The surface this nanobody covers is made of two helical stretches and the loops beside them, a mix of small hydrophobic patches and charged side chains. It belongs to the S-adenosylmethionine decarboxylase proenzyme from Candidatus Daviesbacteria, and the sequence used may be only one domain of that protein.

Target sequence: MAAGRFHLIIDIRSIKKEILTDEQRLSNFLVSLPPIIDMSILAGPVIAQGIPENPGLSGFVIIDYSHISVHTFTEHGQAQIDIFSCKDFDQEKAIAATLDYCQVTRDKAVTQVVGWK

Starting nanobody sequence: QVQLVETGGGLVQPGGSLRLSCAASGFTFSESIMGWARQVPGKGLEWVSYINEKGRIAYQDSVKGRFTISRDNAKSTVYLQMNSLKPEDTAVYYCATIDTKFSGDPIRYSWGQGTQVTVSS

Folding the sequences together gives this model.
């Protein structure tokens, strides 16, 4: 019997640069999202600045059922959020929290649920 | 309507302890996500810890092992036990609740008035 696989990818566009460069805001998002989707933090968050050739922020938190990651792309006004879990979670809550972090409307988001086949 | 009242702040020496309390009213406390954030002088608002309705807990990395969040649903109260306090913990601490009952709307936060914690030798 295989472990459950619940994987939500959220691609956000048209994000203000001040959001994409704000380390404290990213840290706040990574810590607040797990309780919103009924998960606990095991490790992190860890946040790093990107290299000059690919500027932005990267953040990662290990949760009790896997991880959440965020990458911002300051030159493109974009961010990618990846939530992988062995336990099902409320995807609409995750999307809503992500939209709040990015301060954009739903039409700026493309979501993909990746399934195991 | 929502009221969050923080108590327990004060002046303490490095290495000391404080316990913050937040009395809540005006909403169904037992079904809410409760948390603590702090405003450090010259910096933005930094969240510290959350506890959801099922007891799931998150801590900011800088406070793990030193701070403990808990809730008492019978008293509609959330607590923050702060041990091994450092000067960098000096801030105004705010109690918060997060409304996650939405249909595509943004998350809504409600905040208390804050209580000052000062860690100084």
């Amino acid at each position: 019997m295989a472990a459950g696989r619940f994987h939500l990818i959220i691609d956000i566009r048209s994000i203000k640069k001040e959001i994409l460069t704000d380390e404290q805001r990213l840290s706040n998002f990574l810590v607040s999202l797990p309780p919103i989707i009924d998960m606990s933090i095991l490790a992190g968050p860890v946040i790093a600045q990107g290299i000059p050739e690919n500027p932005g922020l990267s953040g990662f938190v290990i949760i009790d059922y896997s991880h959440i990651s965020v990458h911002t792309f300051t030159e493109h006004g974009q961010a990618q959020i990846d939530i992988f879990s062995c336990k099902d979670f409320d995807q609409e809550k995750a999307i809503a929290a992500t939209l709040d972090y990015c301060q954009v409307t739903r039409d700026k988001a493309v979501t993909q649920v990746v399934g195991w086949k | 309507q929502v009221q969050l009242v923080e108590t327990g702040g004060g002046l303490v020496q490095p290495g000391g302890s404080l316990r913050l309390s937040c009395a809540a009213s005006g909403f169904t406390f037992s079904e809410s996500i409760m948390g603590w954030a702090r405003q450090v002088p010259g910096k933005g608002l930094e969240w510290v810890s959350y506890i959801n309705e099922k007891g799931r807990i998150a801590y900011q990395d800088s406070v793990k092992g030193r701070f403990t969040i808990s809730r008492d649903n019978a008293k509609s109260t959330v607590y923050l036990q702060m041990n091994s306090l450092k000067p960098e913990d000096t801030a105004v601490y705010y109690c918060a609740t997060i409304d996650t009952k939405f249909s595509g709307d943004p998350i809504r936060y409600s905040w208390g008035q804050g209580t000052q914690v000062t860690v100084s030798s």

The structures here and the effect of every change come from computer predictions, not from experiments. Residues are numbered sequentially along each chain, not by an antibody scheme.

At the start, the binder's framework meets the target helix at S27 and N28. CDR2 follows that helix past V31, S32 and P35 and reaches the loop residues D38, M39 and I41. CDR1 touches the target's I36, while CDR3 lies along the other helix, from K93 to D100. Each round changes the best design so far and is compared with it.

What happens with A58L, in the binder's CDR2? Predicted affinity is far lower. The alanine nestles among the target's V31, P35 and I41, and with leucine the binder can no longer be placed reliably. Leucine suits these hydrophobic neighbours chemically, so the likely trouble is size: there seems to be room for a methyl group and little more.

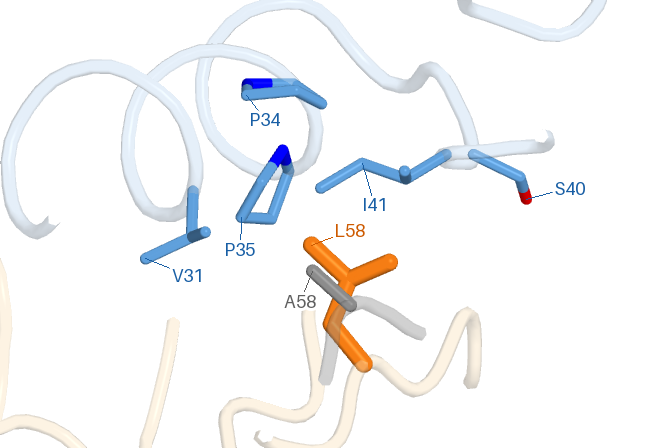
A58L beside target V31, P35 and I41, with the old side chain in gray, the new one in orange and target residues in blue. The close-ups each come from a single predicted structure, whose polar contacts are dashed; some don't hold up in repeat predictions, and the text doesn't count them.

How does N52V, in the same loop, fare? It ranks much lower. The asparagine rests against the target's P35 and hydrogen-bonds to both the P35 backbone and D38. Valine's side chain can make neither bond, which probably explains why no dependable binding arrangement emerges.

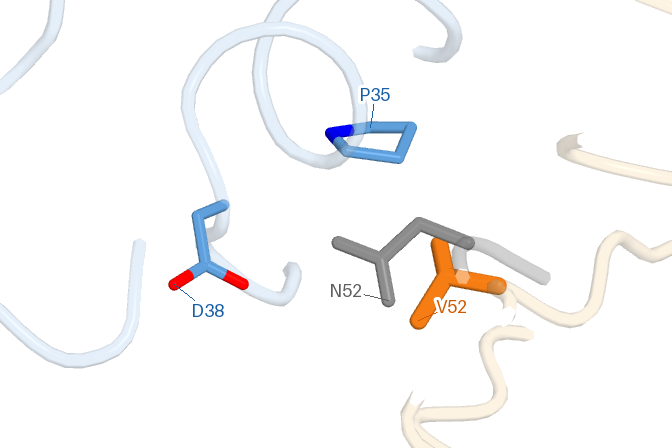
N52V with target residues P35 and D38.

And N52L? This variant is predicted to bind far more weakly, again with no trustworthy placement. Leucine is close to asparagine in shape but lacks the amide, which suggests that filling the space beside the target's P35 and D38 is no substitute for hydrogen bonding.

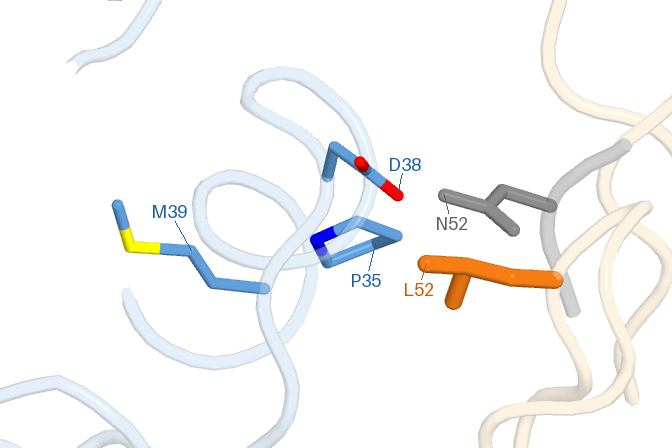
N52L near the target's P35, D38 and M39.

What does I33S do in CDR1? The change is predicted to be harmful. Isoleucine leans against the target's I36, whereas the short, polar serine keeps no consistent contact. Elsewhere, the binder's Y50 trades the target's S32 for I36, and binder R56 and S103 gain hydrogen bonds to target S40 and E92, respectively. These additions apparently do not make up for the lost hydrophobic contact.

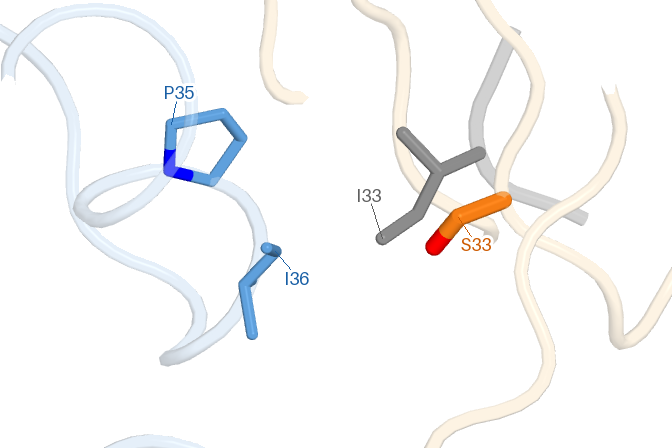
I33S alongside target P35 and I36.

Where does R56H, in CDR2, leave the design? It ranks about the same, and the change is not kept. Arginine forms salt bridges with the target's D38 and D64 but also sits near the like-charged K87. Histidine gives up those bridges and that repulsion, still lies against D38 and M39, keeps the hydrogen bond to the D38 backbone and adds one to S40. The binder's E53 also ends up near the like-charged D38. The gains and losses may roughly cancel.

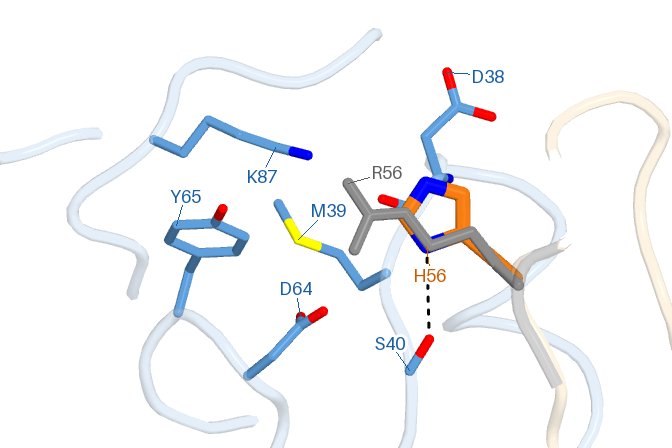
R56H among the target's D38, M39, S40, D64 and K87.

What comes of N52I? Predicted affinity drops sharply, and the binder's position becomes uncertain. Like valine and leucine, isoleucine offers only hydrocarbon to the target's P35 backbone and D38. Since the nonpolar replacements behave alike despite their different shapes, the missing amide is the likeliest cause.

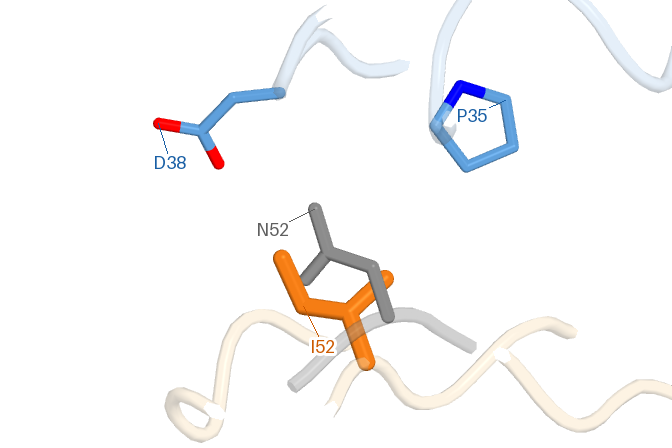
N52I next to target P35 and D38.

What is the effect of I107P, in CDR3? The variant ranks higher and becomes the best design so far. Isoleucine touches the target's A96, A97 and D100, and proline retains A97 and D100. Further away, the binder's I33 picks up the target's P35, and binder I57 forms a backbone-to-backbone hydrogen bond with target I41. Proline restricts the backbone, so it may hold CDR3 in a shape that lets the rest of the binder seat better.

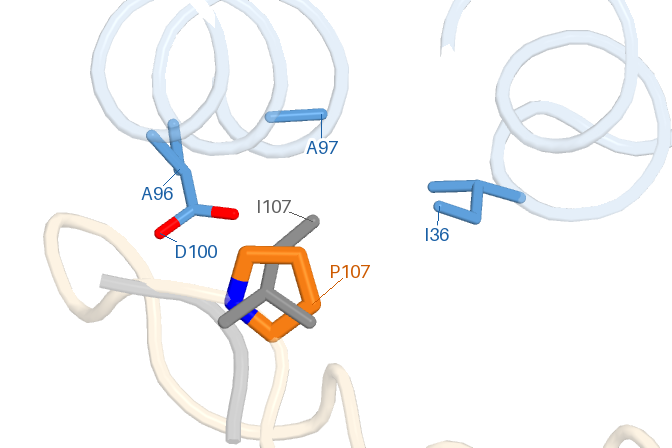
I107P with the target's I36, A96, A97 and D100.

With P107 carried forward, what does R56K do? It is predicted to bind more tightly, and the lysine is kept. Like arginine, it lies along the target's D38 and M39, forms a salt bridge with D64 and remains near K87, but it loses the salt bridge with D38. That loss does not explain the gain, although lysine's slimmer tip may fit this charged corner more easily.

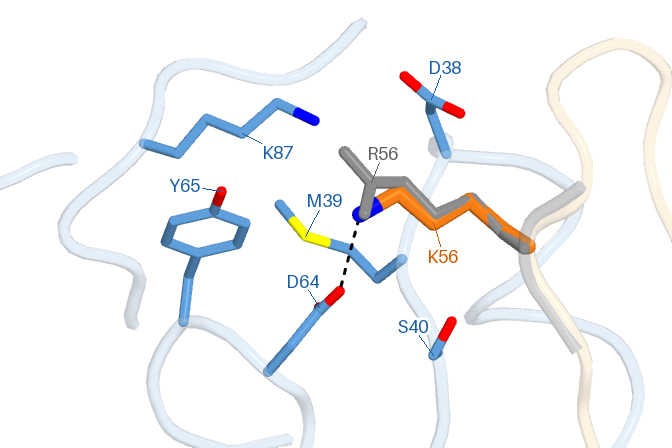
R56K amid target D38, M39, S40, D64 and K87.

How about I57G, one residue along? The change is predicted to be very harmful. Binder I57 uses its backbone to hydrogen-bond with the target's S40 and I41, and glycine holds no lasting contact. The binder's K56 gains a salt bridge and a hydrogen bond with target D38, while binder W47 loses target S32. Glycine has the same backbone groups, so the isoleucine side chain probably serves to keep them in an extended shape that can pair with the target.

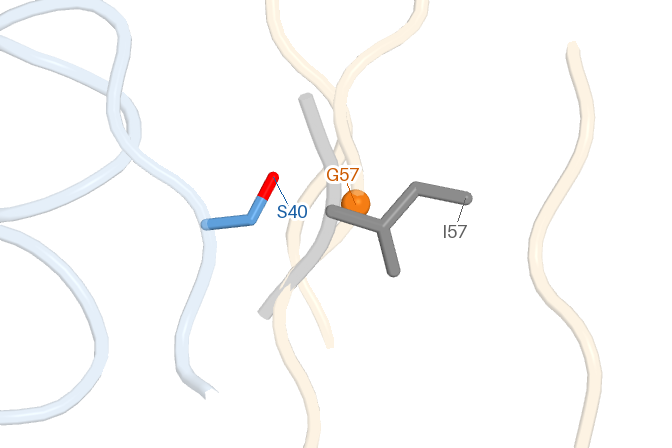
I57G beside the target's S40.

What does P106R bring to CDR3? Predicted affinity is essentially unchanged, so proline stays. It only grazes the target's A96 and D100, whereas arginine lies against L99 and D100 and hydrogen-bonds to the V104 backbone. The binder's P107 also reaches target A96. These extra contacts may be too exposed at the rim of the interface to count for much.

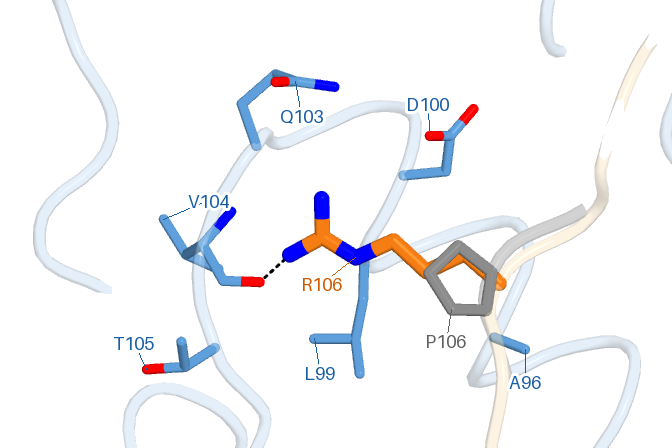
P106R with target A96, L99, D100, Q103 and V104.

How does N52L behave with P107 and K56 in place? It ranks far lower, and the predicted complex is unreliable. The changes made elsewhere do not appear to compensate for losing asparagine's hydrogen bonds to the target's P35 and D38.

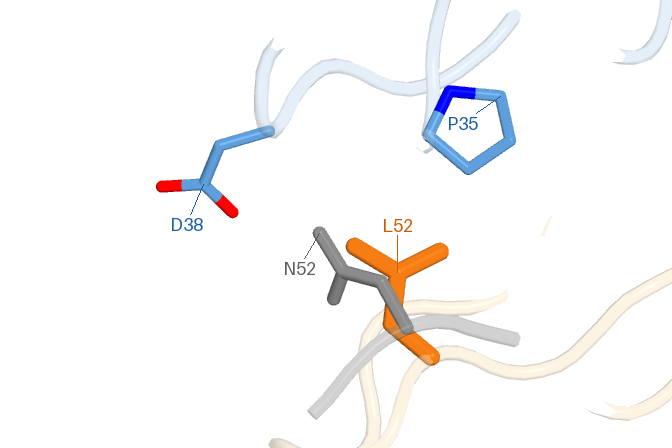
N52L shown with target P35 and D38.

What follows from P106H? It is predicted to be harmless but no help, and is left behind. Much like arginine, histidine reaches the target's L99 and D100 and bonds to the V104 backbone, while binder P107 gains target A96. A quite different side chain thus adds the same contacts, with no more effect.

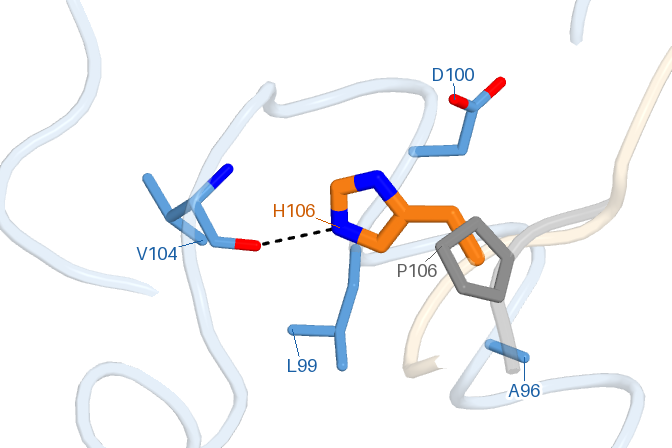
P106H near the target's A96, L99, D100 and V104.

What happens with Y50I, at the start of CDR2? Predicted affinity is far higher, making this the best design so far. Tyrosine and isoleucine both rest on the target's V31, S32 and P35. Nearby, the binder's W47 shifts from target S32 to V31, and binder Q60 loses its contact with V31. The contacts alone do not account for so large a gain. One plausible reading is that the aromatic ring is too bulky here, and a smaller aliphatic side chain lets the binder settle against the helix.

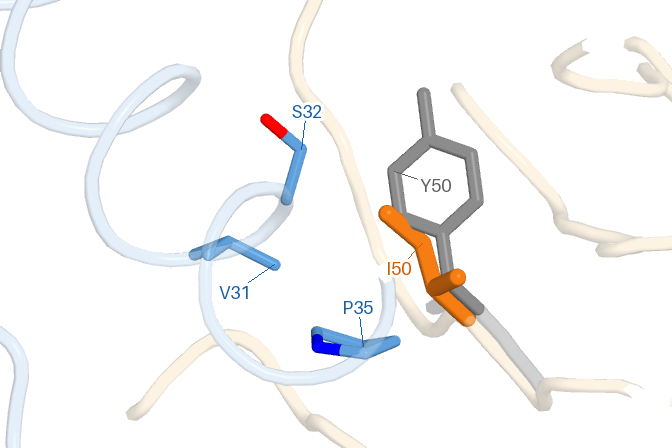
Y50I against target V31, S32 and P35.

With I50 now included, how does P106R fare? Its ranking is about level, and it is not adopted. Arginine replaces proline's glancing contact by lying against the target's D100 and Q103 and bonding to the V104 backbone. Binder P107 gains target A96, and binder Y109 hydrogen-bonds to target D100. As before, the added contact brings no predicted benefit.

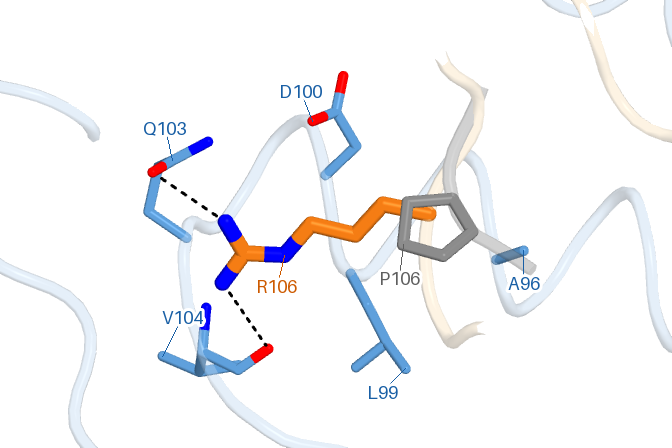
P106R beside the target's A96, L99, D100, Q103 and V104.

And P106W? It is predicted to bind about as tightly, so proline remains. The large ring spreads over the target's L99, D100, Q103 and V104, and the residue hydrogen-bonds to the backbones of L99 and V104. Binder P107 and Y109 gain the same contacts as with arginine, while binder I50 loses target V31. Even this much added surface gives no net advantage.

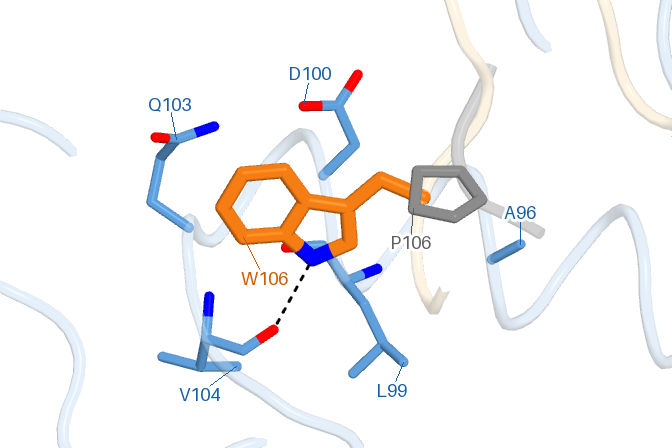
P106W with target A96, L99, D100, Q103 and V104.

What does N52L do alongside I50? Predicted affinity falls steeply, and no credible binding arrangement is found. The favorable change nearby does not seem to reduce the need for a polar partner for the target's D38 and P35 backbone.

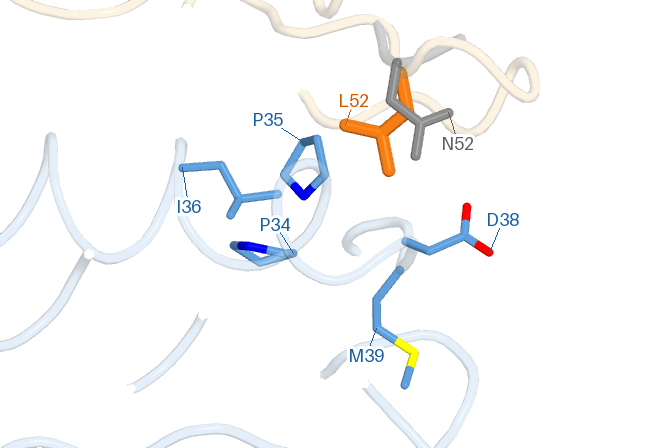
The N52L variant laid onto the earlier design's pose, with target P34, P35, I36, D38 and M39.

Where does P106M rank? About the same, and it is not carried forward. Methionine lies against the target's L99 and D100 without bonding to V104, and binder Y109 again hydrogen-bonds to target D100. Charged, aromatic and flexible nonpolar side chains all perform like proline, which suggests this position contributes little.

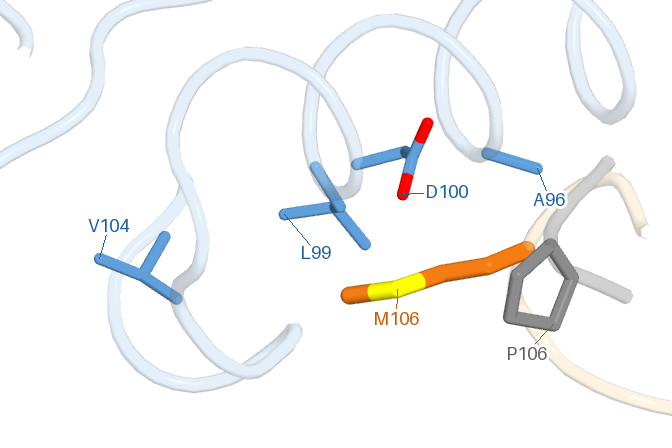
P106M near target A96, L99, D100 and V104.

What is the result of I50V? Predicted affinity holds roughly steady, and isoleucine is retained. The shorter valine keeps the target's P35 but no longer reaches V31 or S32. Binder W47 regains target S32, and binder K64 loses a hydrogen bond to the target's G44 backbone. This tolerance suggests that the earlier gain owes more to removing the tyrosine than to isoleucine's exact contacts.

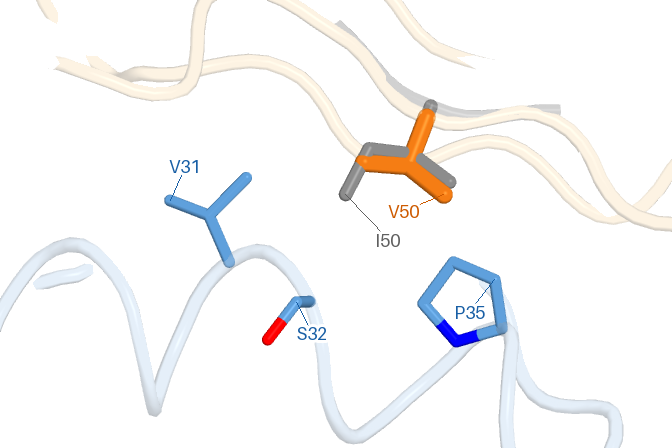
I50V with the target's V31, S32 and P35.

The best design overall carries Y50I+R56K+I107P. It ranks far higher than the starting nanobody, and its interface is predicted with confidence.

Final sequence: QVQLVETGGGLVQPGGSLRLSCAASGFTFSESIMGWARQVPGKGLEWVSIINEKGKIAYQDSVKGRFTISRDNAKSTVYLQMNSLKPEDTAVYYCATIDTKFSGDPPRYSWGQGTQVTVSS

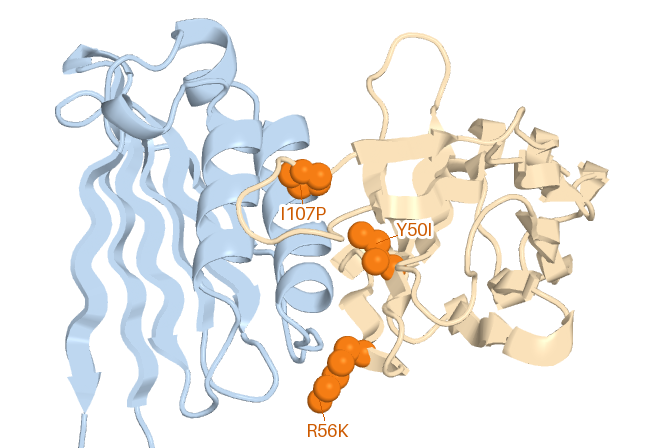
The whole final complex, with the target in pale blue, the binder in pale orange and the side chains that differ from the start as orange spheres.

For this target, the predictions favor a close fit between CDR2 and the stretch from V31 to I41. The binder does best with asparagine at 52 to hydrogen-bond with the target's P35 backbone and D38, a tiny alanine at 58, and a compact aliphatic residue, isoleucine or valine, at 50. Isoleucine at 57 appears to support backbone bonding to the target's S40 and I41. At 56, lysine facing the target's D64 is preferred to arginine.

Around this core, the predictions favor a hydrophobic residue at binder position 33 against the target's I36, and proline at 107 against A97 and D100. The binder's L45, W47 and Q60 meet the target's N28 and S27 in both the starting and final designs, but are never varied. Position 106 accepts every replacement tried and rewards none, so extra contact is not in itself a sign of higher predicted affinity. The choices to avoid in the binder are nonpolar side chains at 52, added bulk at 58, glycine at 57, serine at 33 and tyrosine at 50.